Mutating a helical minibinder against a Brassicaceae 2S albumin superfamily protein

The surface covered by this binder was mostly helical, with a hydrophobic patch flanked by acidic side chains. It belonged to a Brassicaceae protein of the bifunctional inhibitor/lipid-transfer protein/seed storage 2S albumin superfamily. The 78-residue binder laid helix 1 across the patch, with helix 3 at its edge. All structures and binding changes here were computed, and none was confirmed by measurement.

Target: MKEQIFCQFLVVMMLLSSSQIQGERCNDSGIEVLRGCPDSIDKELPTPPRPSQGCCTLVRIIGMECVCEVINKEIEAAIDMQKLVNVAAACGRPLAPGSQCGSYLVPGGMIRH

Starting binder: DDFRKKFRAIFEFLQMLLERRFLRRNGGDKRAVKELTKEMTKEFDYFVEKKEDPTEEELKSILSRLYRYWKKFLKKNA

Folding the sequences together gives this model.
């Protein structure tokens, strides 16, 4: 009984914490992630390096919702959006398949009929 | 006001990427990069900070123009 209530409380607290983080204004915080991960997302590097510890710290703290919010046409022209998806996954904050980041559709969102 | 800060941050990120590309290609003529960066920053500051009420479309236009100018500079100095 008490263990079940405690687990439910922890799940609710984790959900509330996640919602509160997503509910806060991002402003331009997503740009800080891009600035911390430049070589791993740069369109011109044919073999991108693995994201650095500093890059992943920013990804985990700021979150990919805020990153996707700042994506515009100029940024999409400068970075490789698939590399950004790969960085998010490598840093433990994967973008959901079929979700959208800027104008980019994250692969793997197939629905069969 | 908030969109001014957002567009400045976007501009600085794009400029950072282009500087990194230039230094990789050229072994790092940092002086030429610093001079170009200073001139582009002055143009951006004038448009965003001095122009009394820039529209979002005007800010997008200046970003696109500066980005294309950087690419042209990189091509000439590659």
């Amino acid at each position: 009984m008490k263990e079940q209530i405690f687990c439910q409380f922890l799940v609710v607290m984790m959900l509330l914490s996640s919602s509160q983080i997503q509910g806060e204004r991002c402003n331009d915080s997503g740009i800080e992630v891009l600035r911390g991960c430049p070589d791993s997302i740069d369109k011109e590097l044919p073999t991108p390096p693995r994201p650095s510890q500093g890059c992943c710290t920013l990804v985990r703290i700021i979150g990919m919702e805020c990153v996707c919010e700042v994506i515009n046409k100029e940024i999409e022209a400068a970075i490789d959006m698939q590399k950004l998806v790969n960085v998010a996954a490598a840093c433990g904050r994967p973008l959901a398949p079929g979700s959208q980041c800027g104008s980019y559709l994250v692969p793997g969102g197939m629905i069969r009929h | 006001d908030d969109f001014r800060k957002k567009f400045r941050a976007i501009f600085e990120f794009l400029q950072m990427l282009l500087e990194r590309r230039f230094l990789r290609r050229n072994g790092g003529d940092k002086r030429a990069v610093k001079e170009l960066t200073k001139e582009m920053t002055k143009e951006f500051d004038y448009f965003v900070e001095k122009k009394e009420d820039p529209t979002e479309e005007e800010l997008k236009s200046i970003l696109s123009r500066l980005y294309r100018y950087w690419k042209k500079f990189l091509k000439k100095n590659a």

Each candidate was made from, and compared with, the template, meaning the best design up to that point.

1. F13→N/R25→H. Binder F13 lay against target L34, R35, I75 and I79, and binder R25 formed a salt bridge with target E44. The pair was a large predicted loss for binding. No reliable pose emerged. A polar amide probably suited the hydrophobic patch poorly, though losing the arginine may also have mattered.

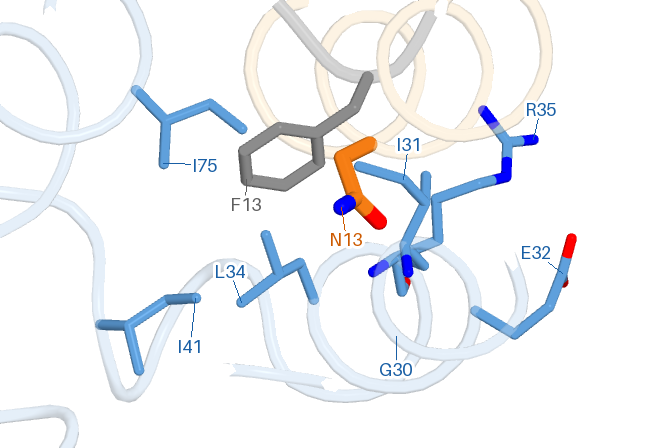
F13→N overlaid on the template pose, with the old side chain gray, the new one orange and target residues, including L34, R35 and I75, blue. Here and below, any dashes link polar atoms that lie close in one sampled model; the discussion ignores those that don't recur across predictions.

2. I10→V/R21→L. Binder I10 touched target I31 and I75, while binder R21 paired with target D42 and E44 and hydrogen-bonded to the A78 backbone. In the prediction, these mutations appeared to compromise binding severely. The binder could not be placed confidently, perhaps because valine filled less space and leucine offered the acids no polar partner.

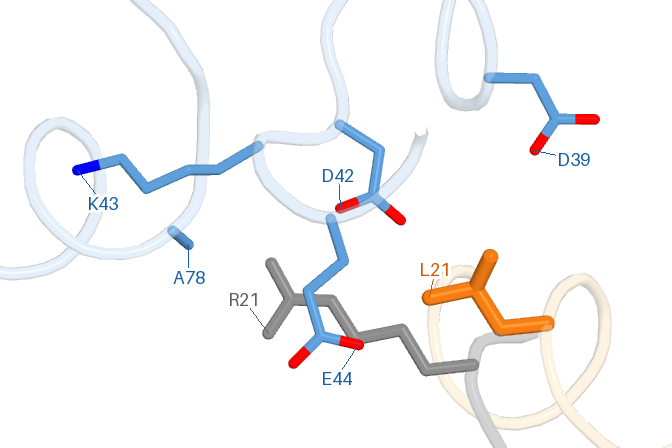
R21→L overlaid on the template pose near target D42, E44 and A78.

3. M16→S/Y67→N. Binder M16 rested on target R35 and P38, and binder Y67 on target A78. Predicted affinity fell steeply relative to the template. The binding mode became uncertain, and two small polar replacements plausibly gave up too much packing.

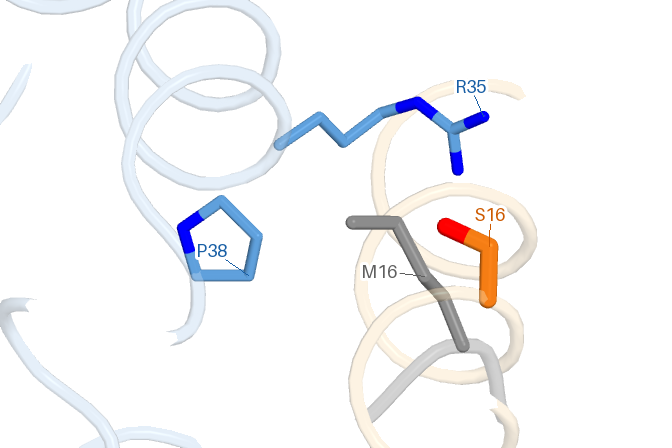
M16→S overlaid on the template pose beside target R35 and P38.

4. A9→L/F13→A. Binder A9 sat against target D28 and I31, one turn from where binder F13 met the hydrophobic patch. Binding-wise, the candidate was modelled as badly impaired. It had no dependable pose. Both candidates lacking F13 had now suffered, suggesting an anchoring ring, though neither changed it alone.

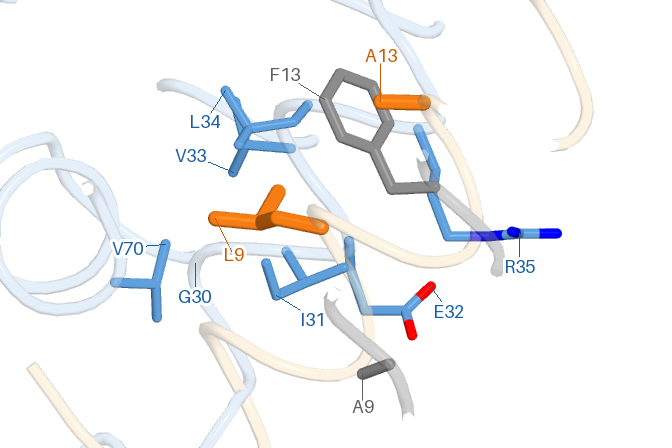
A9→L/F13→A overlaid on the template pose near target I31, L34 and R35.

5. K5→L/F7→M/M16→W. On the binder, K5 grazed target D28, F7 had no stable contact, and M16 met target R35 and P38. The combination was a major computed loss for binding. No convincing complex resulted. Tryptophan may have been too bulky for the methionine's place.

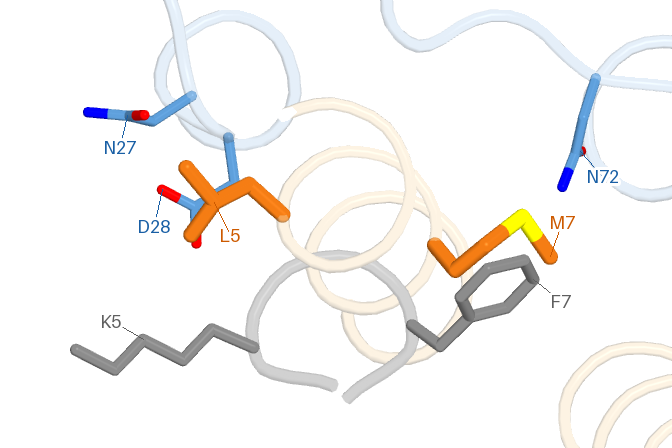
K5→L/F7→M overlaid on the template pose with target N27, D28 and N72.

6. L17→M/Q21's predecessor R21→Q. Binder L17 contacted target P38, D42 and A78, and binder R21 bridged to target D42 and E44. By the calculation, the pair appeared to boost binding, and this became the template. M17 retained target P38 and D42. Q21 hydrogen-bonded to target D42 and the A78 backbone, while binder L14 and Y67 gained packing. A neutral amide and a flexible methionine may have let the helices settle better.

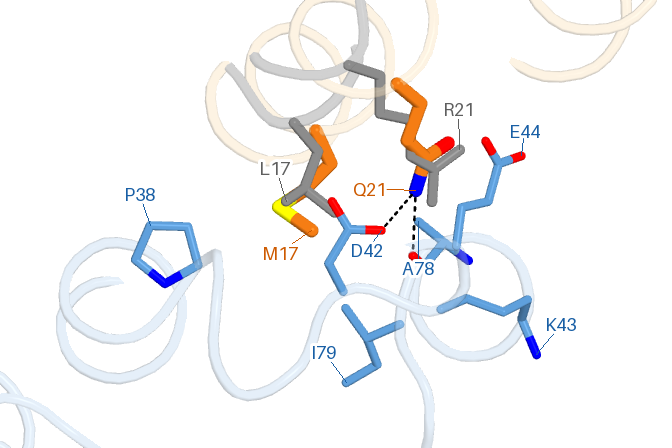
L17→M/R21→Q with target P38, D42, E44 and A78.

7. A9→D/E12→R/L63→F. Binder A9 touched target D28 and I31, binder E12 brushed target R35, and binder L63 skimmed target N72 and E74. Expected affinity fell below the template's. F63 leaned on target E74 and R12 stayed marginal. D9 sat near the like charge of target E32, making repulsion a likely contributor.

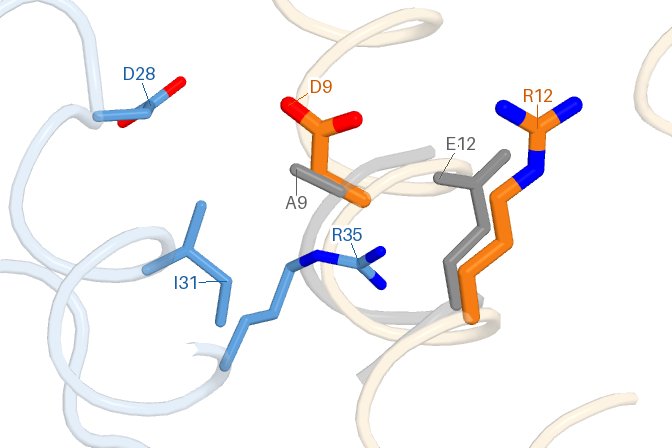
A9→D/E12→R with target D28, I31 and R35.

8. D2→P/K5→R/A9→G. Binder D2 just reached target N27, binder K5 and A9 both met target D28, and A9 also met target I31. For binding, the candidate was predicted to be impaired. Contacts faded at all three positions. Glycine removed a packing methyl group and may have loosened the helix.

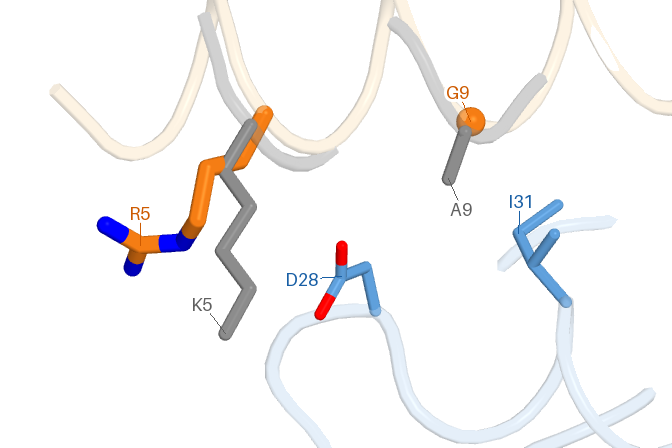
K5→R/A9→G beside target D28 and I31.

9. Q21→L/R24→V. Binder Q21 hydrogen-bonded to target D42 and A78, while binder R24 paired with target D42 and lay on L45. This was a heavy predicted loss for binding. No pose could be trusted, plausibly because neither hydrocarbon side chain could satisfy the acidic loop.

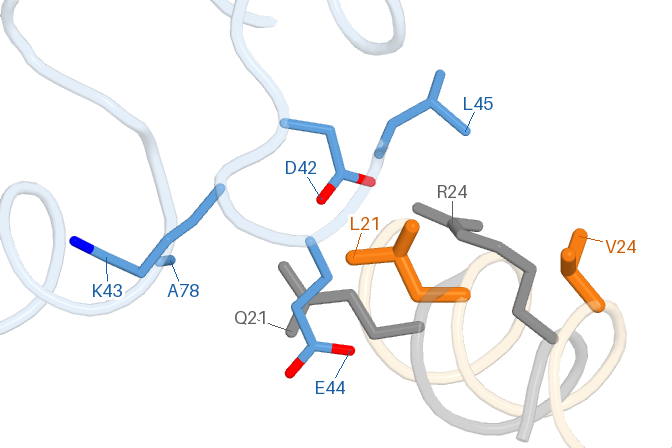
Q21→L/R24→V overlaid on the template pose near target D42, E44 and L45.

10. A9→F/L14→A. Binder A9 faced target D28 and I31, and binder L14 covered target E74 and I75. In the model, the pair appeared to compromise binding badly. Placement was unresolved. Added bulk at one position and a gap at the other could both have contributed.

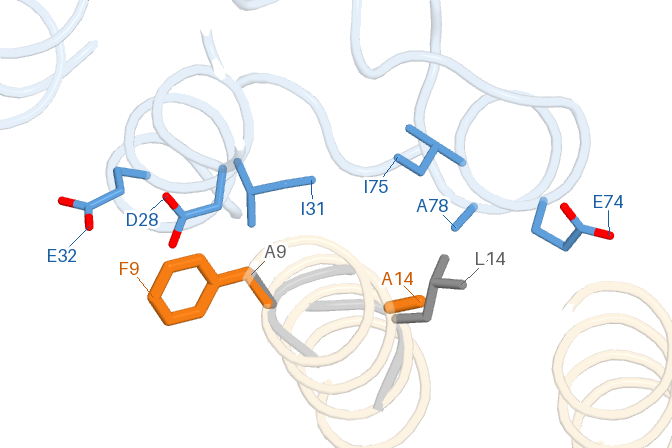
A9→F/L14→A overlaid on the template pose near target I31, E74 and I75.

11. A9→F/R25→K. The same binder alanine was replaced, along with the arginine paired to target E44. Computed affinity dropped relative to the template. Both new residues kept their partners, but binder Y67 lost its hydrogen bond to the target A78 backbone. The milder decline hinted that losing L14 had hurt candidate 10.

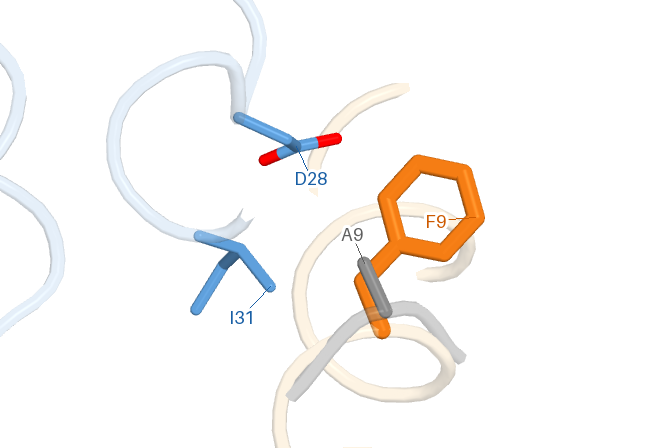
A9→F against target D28 and I31.

12. K5→R/D53→N/Y67→F. Binder K5 touched target D28, binder D53 lay in a loop without contacts, and binder Y67 met target E74, A77 and the A78 backbone. The set was a predicted gain for binding and was carried forward. R5 formed a salt bridge with target D28, and binder D2 hydrogen-bonded to target N27. These perhaps outweighed F67 losing steady contact.

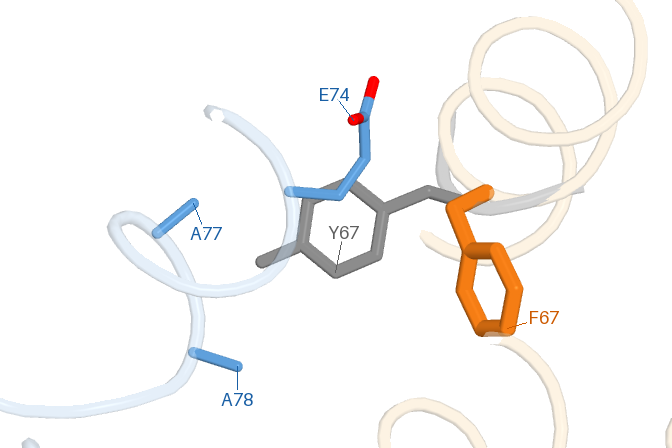
Y67→F near target E74, A77 and A78.

13. I10→V/R20→K/Q21→R. Binder I10 nestled among target I31, V70 and I75, binder R20 met target P38 and D39, and binder Q21 engaged target D42, E44 and A78. By the prediction, the trio appeared to weaken binding greatly. K20 kept its salt bridge and R21 restored the original ones, but V10 no longer reached target V70. Extra charge pairs apparently could not offset poorer packing.

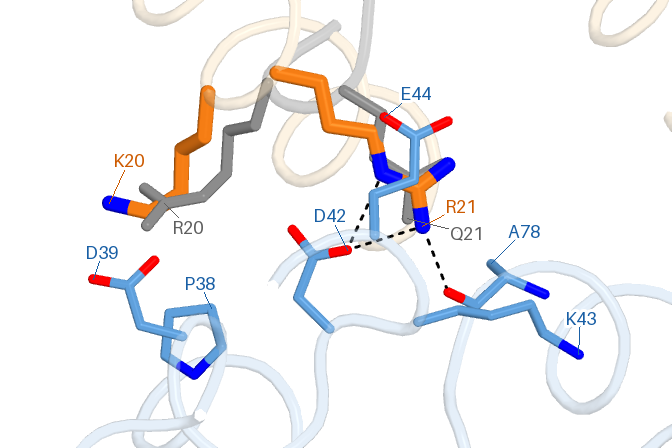
R20→K/Q21→R with target P38, D39, D42 and E44.

14. F7→Y/D29→K. Neither binder residue, in helix 1 and the following loop respectively, consistently touched the target. Modelled affinity rose, giving a new template. Both replacements also stayed out of contact. Binder R5 gained packing against target N27 while binder A9 and M16 lost some, so the contacts did not explain the gain.

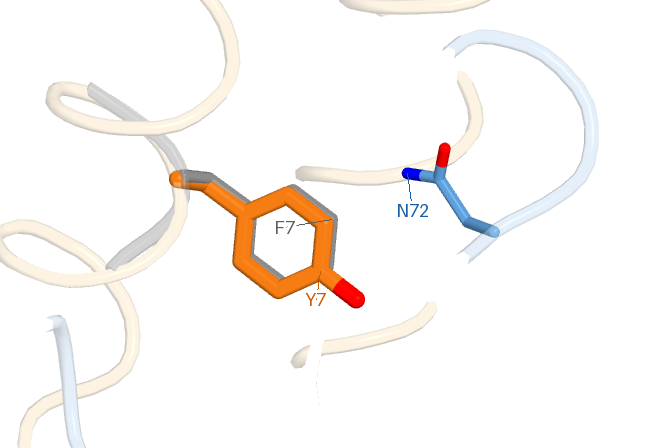
F7→Y with target N72.

15. R25→K/L36→F. Binder R25 paired with target E44, and binder L36, in helix 2, had no lasting target contact. In predicted binding, the candidate was improved, and both mutations were kept. K25 only grazed target E44 and F36 stayed off the interface. Binder F67 now rested on target E74 and A77, while binder S64 lost its hydrogen bond to E74. Internal repacking may have shifted helix 3.

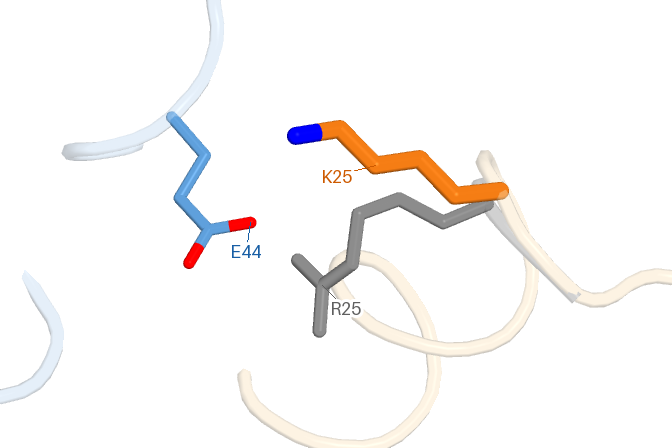
R25→K beside target E44.

16. A9→G/F11→Y. Binder A9 lay on target I31, and binder F11 made no regular contact. The pair was a large computed loss for binding. G9 scarcely reached target I31, and binder D2 and K6 lost backbone hydrogen bonds to target N27. As in candidate 8, glycine may have destabilized the start of the helix.

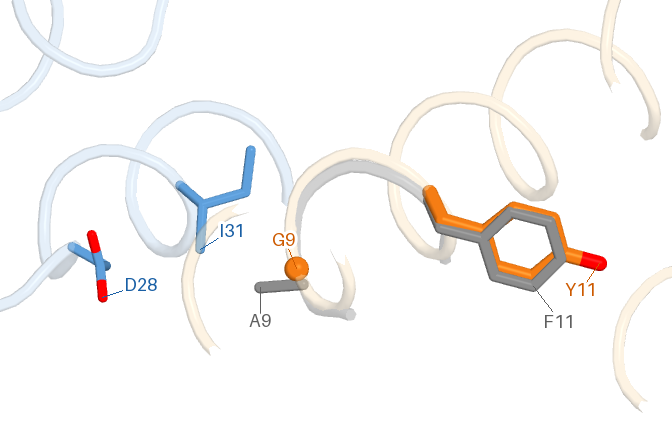
A9→G/F11→Y with target D28 and I31.

17. T37→A/K76→E. These binder residues, in helices 2 and 3, sat outside the interface. In the calculation, the mutations appeared neutral, and the template was retained. Neither replacement engaged the target, which probably explained the tolerance.

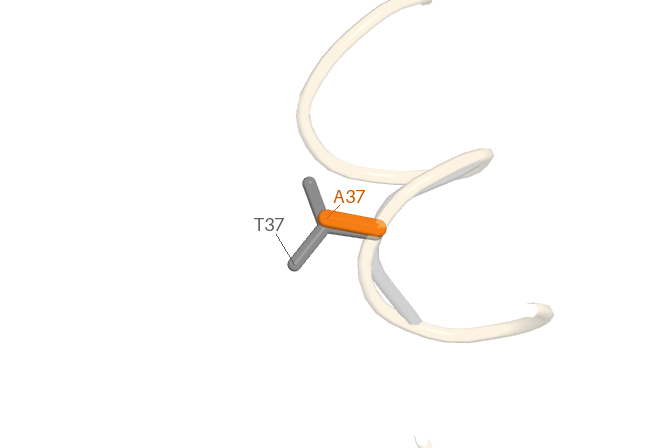
T37→A, with no target residue near enough to show.

18. I10→W/E12→Q. Binder I10 contacted target I31, V70 and I75, and binder E12 brushed target R35. Predicted affinity fell sharply. W10 kept those partners and added target N72 and a hydrogen bond to the V70 backbone, while Q12 stayed peripheral. However, binder D2 and K6 lost their backbone bonds to target N27, suggesting that the large ring displaced the helix.

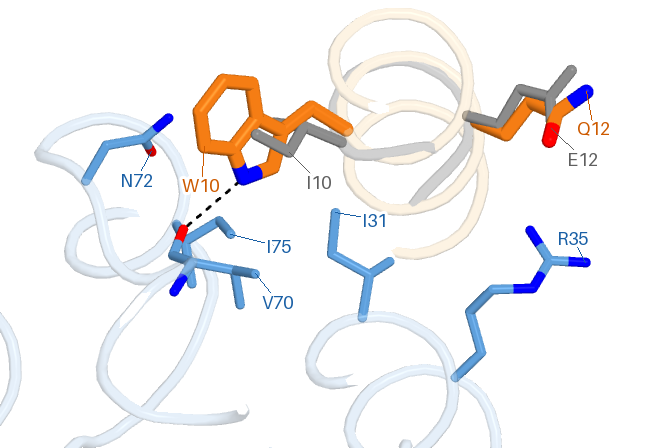
I10→W/E12→Q with target I31, R35, V70, N72 and I75.

The best design was candidate 15, predicted to bind far better than the start. It carried K5→R/F7→Y/L17→M/R21→Q/R25→K/D29→K/L36→F/D53→N/Y67→F.

Final binder: DDFRRKYRAIFEFLQMMLERQFLRKNGGKKRAVKEFTKEMTKEFDYFVEKKENPTEEELKSILSRLFRYWKKFLKKNA

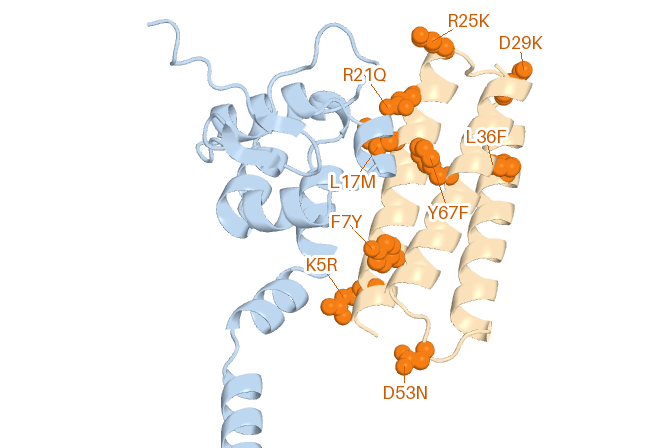
The final complex, with the target pale blue, the binder pale orange and side chains that differ from the start as orange spheres.

The predictions favored a hydrophobic stripe on binder helix 1: aromatic F13 and medium-sized I10, L14, M16 and M17, covering target I31, L34, P38, V70 and I75, with a small alanine at position 9. Polar groups flanked it. Binder R5 paired with target D28, binder R20 and R24 served target D39 and D42, and binder Q21 supplied neutral hydrogen bonds. Binder F67 added packing from helix 3.

Because mutations always came in groups, single-position preferences remained inferences. With that caveat, the predictions disfavored shrinking F13 or L14, making I10 or M16 smaller or much larger, putting glycine, an acid or a bulky residue at position 9, and presenting hydrocarbon side chains to the target's acidic loop from binder positions 21 and 24.